The target was ribosomal RNA large subunit methyltransferase H from Pelagomonadales, possibly just one domain of the protein. Its binding site combined helices and loops, with an exposed tryptophan and a stretch of leucines and valines bordered by charged side chains.

Target sequence: MRRHALAALLATATALYKVDIHIAGRAPSPKSWEAAAVDEYAKRLRGTIDLKTTWHKSGDQLEKSIAKMEAVLCLSPEGKRVDSEGFSKLLYDSLDKGGSRLCLCIGPAEGFTDELRGRASLLSLSDLTLPHQLARVVLAEQIYRAAEIRRGSGYHK

The starting binder was a helical minibinder of 63 residues: GKEEMELMMDLLSTLRDVVRNGTVSVSDLIKFLEELIAHKEEFSEFMQNFLEDLHSFLKEAQQ

In silico complex, binder last:
């Protein structure tokens, strides 16, 4: 009995995923509703996905900071459209390939370099043009939804 | 408090329905937000800012 419980505990600890949202832009006030919303999704994800955001002054600094990361998804208008089940599969497949780590990037208006586009997967959230604040919040909700789909919790439909 | 957080999270889930799959129209969400904003005095300043910011974003996206 103790060996099964220990094995389950160790498996849980080694299965903790990390998702870092990288954004070229200014961080919101910590008192803003955007900050509160993303913090609430991060709270709901504790123990499953460690969700963080890293803000960069420029697209160049963003790309330099993730140059060594294996798993990168970039939000781009020409990216692949997927439904929520498809996003869940893409998220977890990317995490598994990336050693349980994934960078999700929201780029500047001028987009990403050809170097990054050549090694990253491109994803589109919507036909609508979303400002970075909404894109980040929608992305956080979709990550939460993806975790709930994997759990079979009923949050998704 | 907790009631306002739940309302915000429900509205953000509805926003996802609007932007991801179109099962709720932009117009319908705007109308619902306008009903909430008509009673904004019943909400904290935090929630008022959220409702007005979300409404403004959707109006601009609708254009």

Every verdict on binding here traces back to a predicted interface, so structures and outcomes alike were computed, not measured.

At the start, binder helix 1 ran from target A36, E40 and Y41, past V137, V138 and R145, to the loops around R81 and L125. Binder helix 3 covered target W33, P131 and L134.

## Round 1: R16→V

The predicted effect of R16→V was strongly positive. In helix 1, binder R16 had hydrogen-bonded to target S84 and lain against E141 and R145, which put two positive charges close together. Valine settled against target V138, E141 and Q142, while binder D17 gained a salt bridge to target R145. Removing the repulsion probably freed that arginine for a better partner, outweighing the lost hydrogen bond. This variant became the running best.

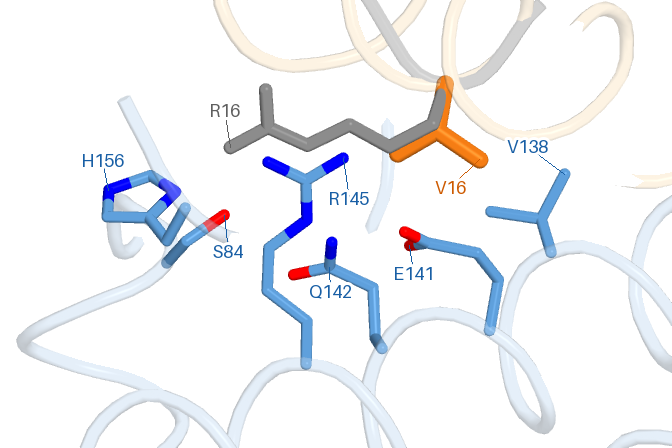
R16→V beside target S84, V138, E141, Q142 and R145, with the old side chain gray, the new one orange and target residues blue. In every panel, a dashed line is a polar contact in that particular model; the text goes by what most predictions agree on, which may be fewer bonds.

## Round 2: E6→L/N49→L

Together, E6→L/N49→L were predicted to be harmless, with no gain, and neither was kept. Binder E6 had formed a salt bridge with target R44 while sitting near the negative E40. Leucine only grazed R44, so an attraction and a repulsion disappeared together and may have cancelled. Binder position 49, in helix 3, hardly reached target W33 with either side chain.

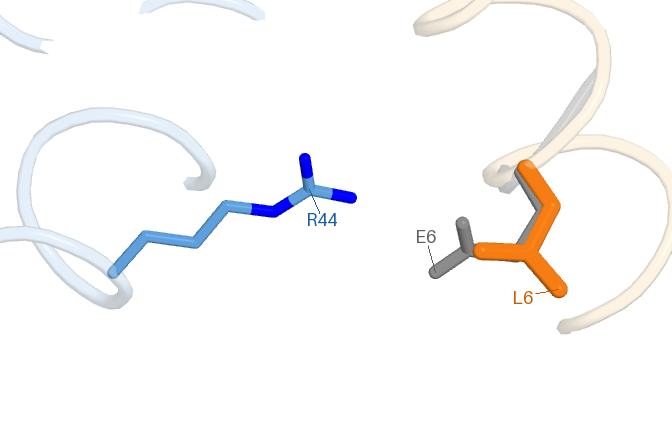
E6→L next to target R44.

## Round 3: E6→Q/R20→V

E6→Q/R20→V had a positive predicted effect. Binder R20 had hydrogen-bonded to target Q142 and the backbone of V82 and L125, but its charge sat near target R81. Valine gave up those bonds, kept the backbone hydrogen bond to R81 and rested on D83, L125 and Q142. Next door, binder N21 gained a bond to the backbone of target S84, while binder Q6 only brushed target R44.

Relief of another charge repulsion is a plausible explanation, although the swaps were not tested separately. Both joined V16 in the running best.

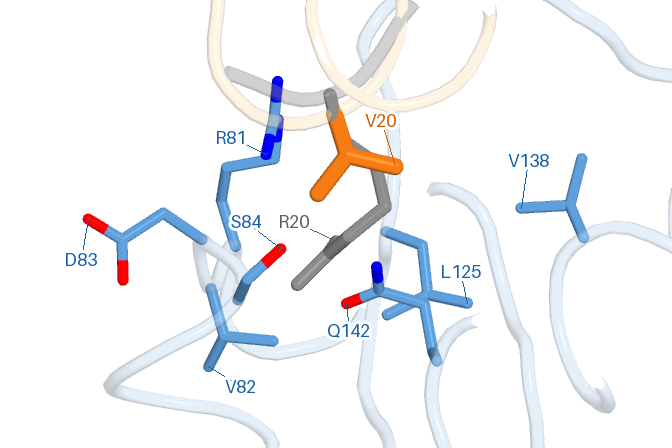
R20→V among target R81, V82, D83, L125 and Q142.

## Round 4: N21→H/D53→L

The pair N21→H/D53→L was predicted to be harmful and was dropped. Binder H21 kept a hydrogen bond to target S84 and touched R145, but lost asparagine's bond to the S84 backbone. In helix 3, binder L53 still lay on target W33 without aspartate's hydrogen bond to it. Either loss could have outweighed removing a negative charge near target E34.

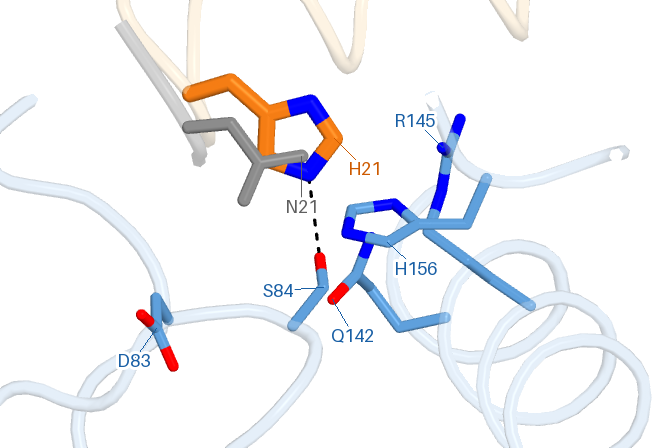
N21→H with target D83, S84 and R145.

## Round 5: D17→W

On its own, D17→W had a negative predicted effect. Tryptophan spread over target R145, H156 and K157, but the salt bridge to R145 was gone, as was the backbone hydrogen bond between binder S13 and that arginine. A broad aromatic surface was apparently a poor trade for a complementary charge, and D17 stayed.

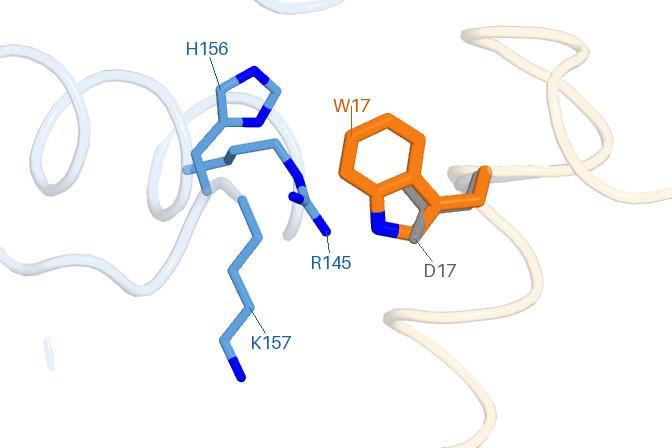
D17→W against target R145, H156 and K157.

## Round 6: D17→P/F50→L

D17→P/F50→L was predicted to be very harmful. Proline touched target R145 without pairing with its charge, and binder S13 lost a hydrogen bond to the same residue. Proline also lacks the backbone NH that a helix uses, so it may have strained helix 1. At binder position 50, leucine still met target W33, though with no aromatic ring. The damage could not be assigned to either swap, and both were discarded.

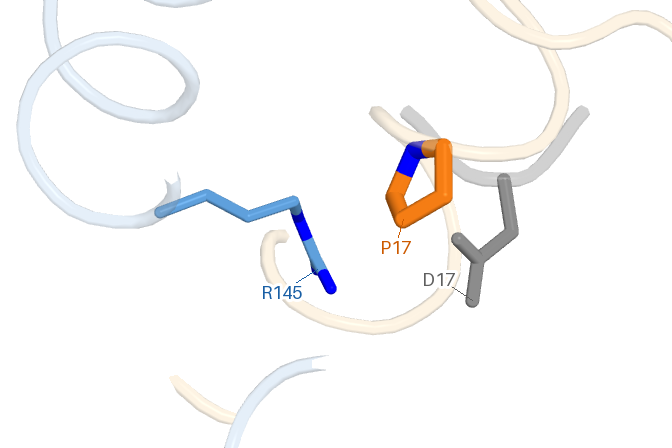
D17→P beside target R145.

## Round 7: A61→S

The predicted effect of A61→S was neutral. Near the end of binder helix 3, alanine and serine both rested on target L128. The added hydroxyl found no new partner, which may be why it mattered so little. The running best kept alanine.

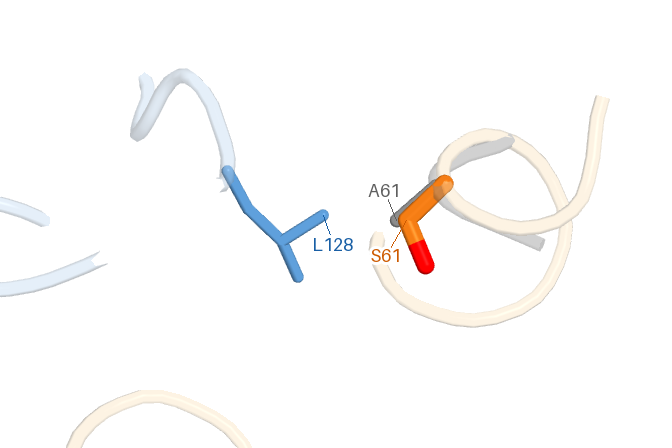
A61→S next to target L128.

## Round 8: F57→L

F57→L was predicted to be harmful and was not kept. From helix 3, binder F57 had covered target L130, P131 and L134, whereas leucine reached only the last two. In this setting, the smaller side chain seemed to leave part of a hydrophobic patch uncovered.

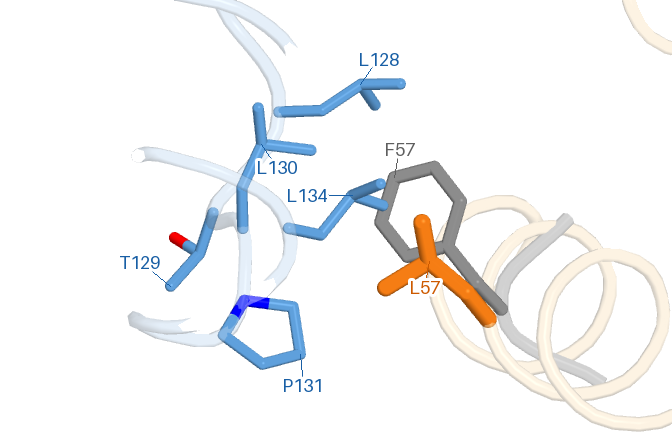
F57→L over target L130, P131 and L134.

## Round 9: S13→I

For S13→I, the prediction was essentially unchanged. Binder S13 had hydrogen-bonded to target R145. Isoleucine lost that bonding and leaned on target Y155, while binder M5 and M9 lost touch with target E40 and R44, respectively. The new nonpolar contact may have offset the losses, but serine was retained.

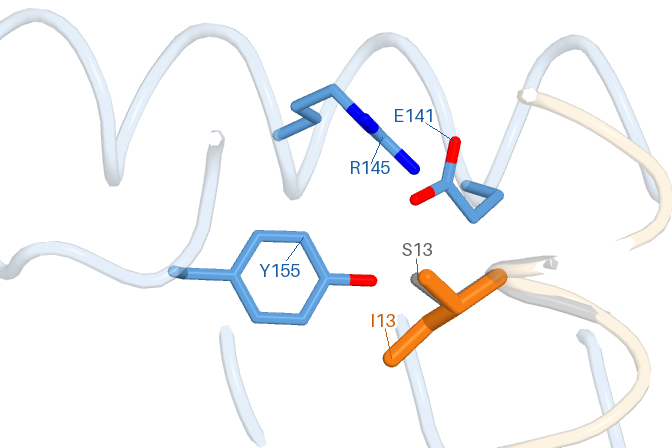
S13→I near target E141, R145 and Y155.

## Round 10: M9→F/L15→F

Two swaps in helix 1, M9→F/L15→F, were predicted to be harmless. Binder M9 had stretched across target E40, Y41 and R44, and phenylalanine covered A37, E40 and Y41 instead. Binder F15 pressed on target L134 and V138, which leucine had only skimmed, while binder M5 came away from target E40. The rings seemed to redistribute contact without a net benefit, so the running best stood.

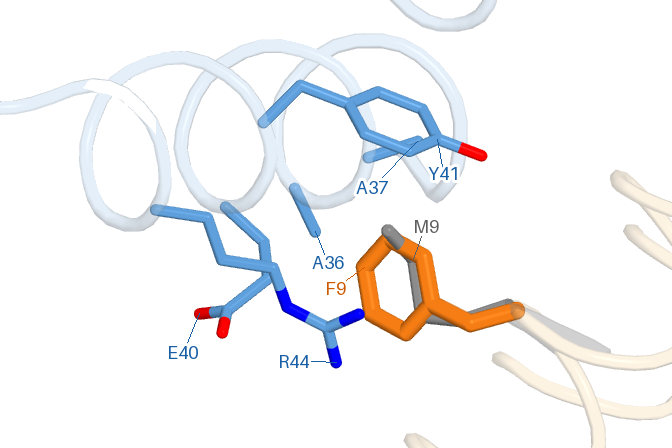
M9→F facing target A37, E40, Y41 and R44.

## Round 11: F46→L/F57→L

F46→L/F57→L had a neutral predicted effect and was not adopted. Binder L46 held target W33 but lost A36, and binder L57 held target L130 and L134 but lost P131. Meanwhile, binder M5 and M9 picked up target A36 and A37, respectively. Since F57→L alone had been unfavorable, a small shift in how the binder sat may have compensated here, though the contacts did not settle the question.

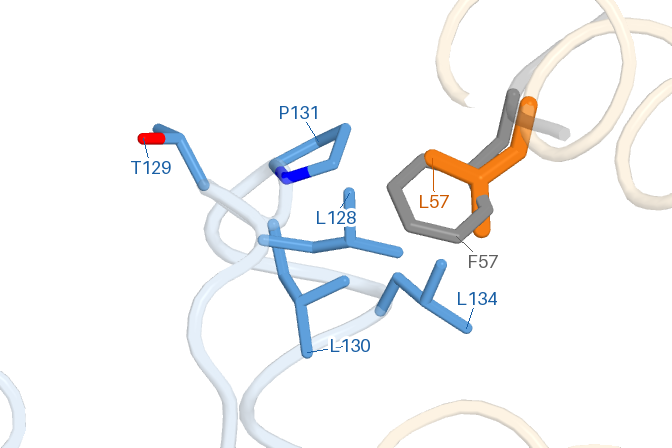
F57→L, one swap of the pair, with target L130, P131 and L134.

## Round 12: V20→A

Trimming the side chain with V20→A was predicted to be harmless. Alanine kept the backbone hydrogen bond to target R81 but no longer reached D83, L125 or Q142. Binder V16 took up contact with target Q142, and binder V19 added a backbone bond to target R81. Valine stayed, but its bulk looked dispensable, consistent with the removal of arginine having been what mattered at this position.

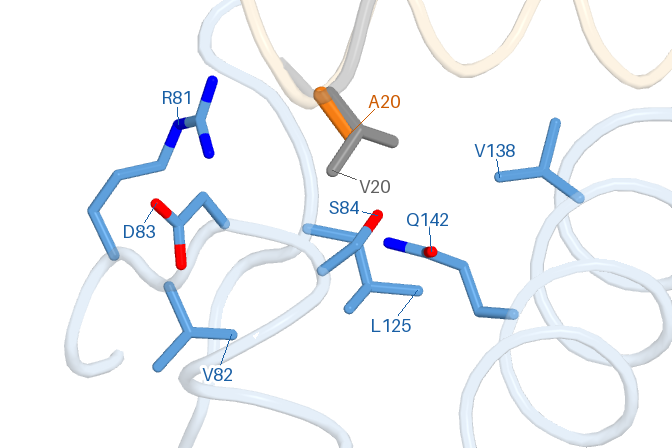
V20→A among target R81, D83, L125 and Q142.

## Round 13: L15→F/V26→M

L15→F/V26→M left the prediction about where it was. Binder F15 again made fuller contact with target L134 and V138. In helix 2, binder V26 had had no stable partner, and methionine just brushed target L128. Binder V20 lost contact with target Q142. Extra hydrophobic bulk here brought no evident reward, and neither swap was carried forward.

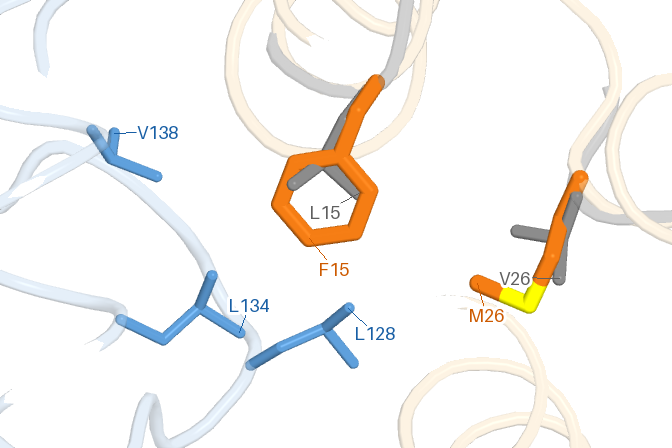
L15→F/V26→M with target L128, L134 and V138.

## Round 14: F57→Y

F57→Y was predicted to be harmless. Tyrosine stayed on target P131 and L134 and hydrogen-bonded to the backbone of T129, but it lost L130, and binder A61 lost target L128. The new polar bond may have roughly repaid the lost packing. Phenylalanine remained in the running best.

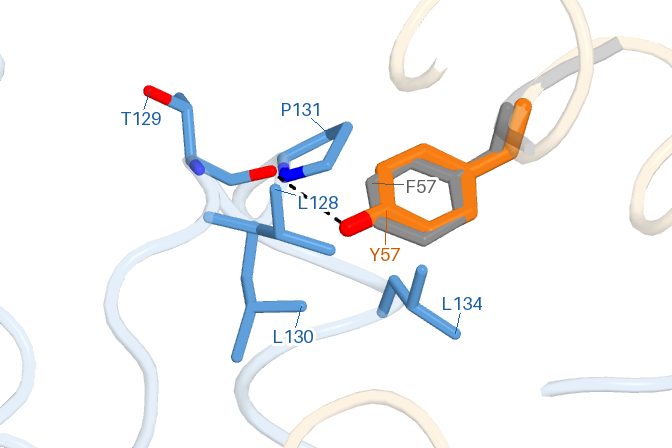
F57→Y beside target T129, L130, P131 and L134.

## Round 15: M9→K/F50→W

The predicted effect of M9→K/F50→W was strongly negative. Binder K9 made a salt bridge with target E40, but it also approached the positive R44 and gave up methionine's contact with Y41. Binder W50 lay on target W33 as phenylalanine had, yet binder M8 and D53 both lost their packing against that residue. A misplaced charge, crowding by the larger ring, or both could have been responsible. The pair was rejected.

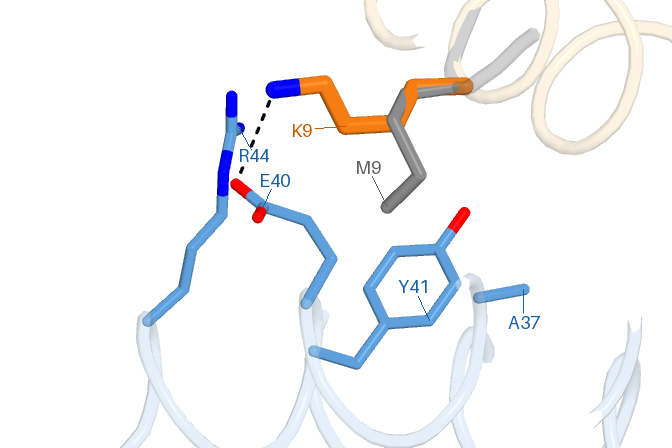
M9→K facing target E40, Y41 and R44.

## Round 16: F46→Y

With F46→Y, the predicted effect was neutral. In helix 3, tyrosine kept contact with target W33 and let go of A36, which binder M5 and M8 covered instead. Much the same surface seemed to stay buried, and the running best was unchanged.

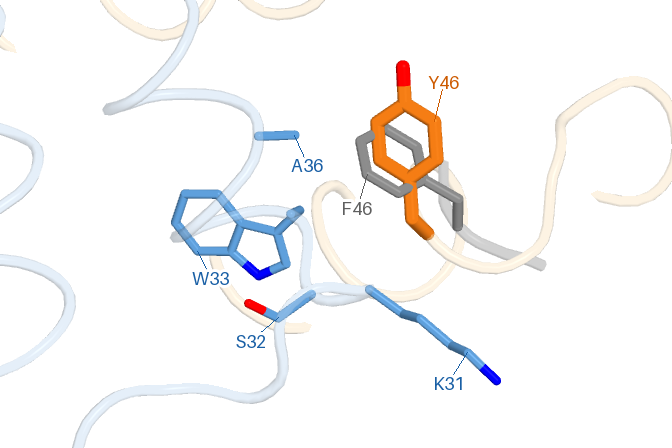
F46→Y near target K31, S32, W33 and A36.

## Round 17: K2→E/N49→D

K2→E/N49→D was predicted to be neither helpful nor harmful and was left out. Binder position 2 had no lasting contact with the target before or after, and position 49 only grazed target W33. Both were probably too peripheral for the added negative charge to matter.

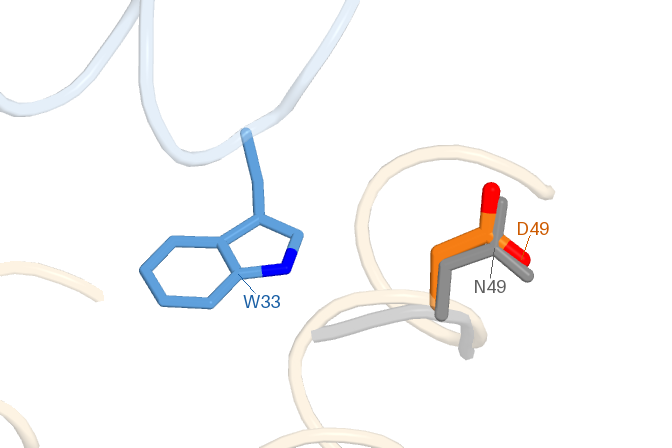
N49→D next to target W33.

## Round 18: M9→H

M9→H was predicted to be harmful, so methionine stayed. Histidine touched target Y41 but lost E40 and R44, and binder M5 also slipped off target E40. The compact, polar ring probably covered this surface less well than methionine or phenylalanine had.

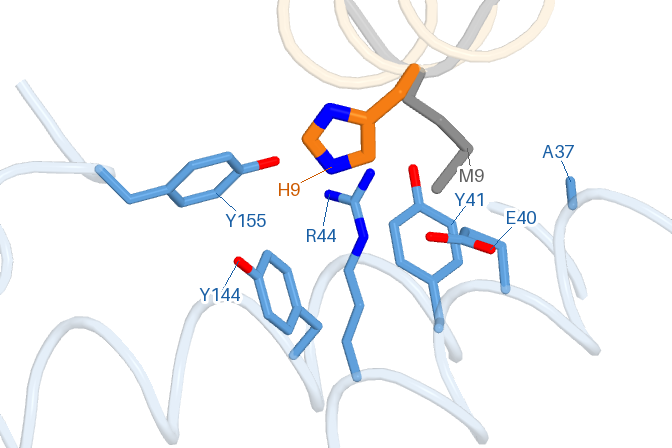
M9→H with target A37, E40, Y41 and R44.

## The overall best and what the predictions favored

The best of the series was the round 3 variant, E6→Q/R16→V/R20→V, whose predicted binding ranked far above that of the start.

Final sequence: GKEEMQLMMDLLSTLVDVVVNGTVSVSDLIKFLEELIAHKEEFSEFMQNFLEDLHSFLKEAQQ

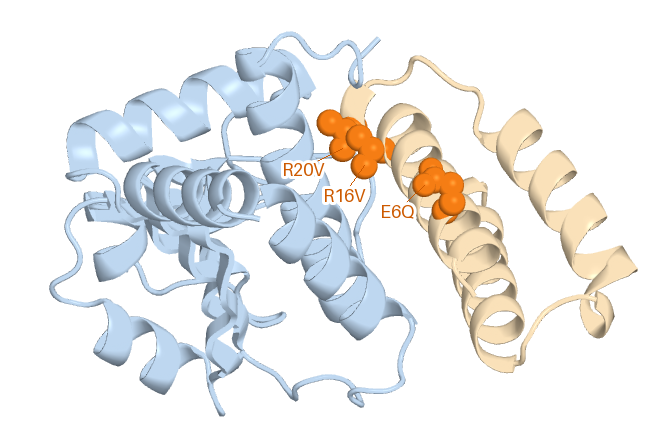
The whole final complex, with the target pale blue, the binder pale orange and the side chains changed by E6→Q/R16→V/R20→V as orange spheres.

Along binder helix 1, the predictions favored small, uncharged side chains near target R145 and R81: valine at 16, the clearest single gain, and valine or alanine at 20. They also favored aspartate at 17 to pair with target R145, and a sizeable hydrophobic residue at 9 to span target E40 and Y41.

On helix 3, binder F46, F50 and D53 surrounded target W33, and position 46 also accepted tyrosine. Phenylalanine or tyrosine at 57 suited the patch around target P131 and L134, where leucine was tolerated only alongside F46→L. Keeping binder F50 and the hydrogen-bonding N21 and D53 looked prudent, though that evidence came only from paired swaps.

The predictions argued against arginine opposite the target's own arginines, tryptophan or proline in place of the salt bridge at 17, and histidine or probably lysine at 9. The swaps tried at binder positions 2, 13, 15, 26, 49 and 61 made little difference. Overall, they favored matching this target's charges and keeping its hydrophobic patches covered over simply adding contact area.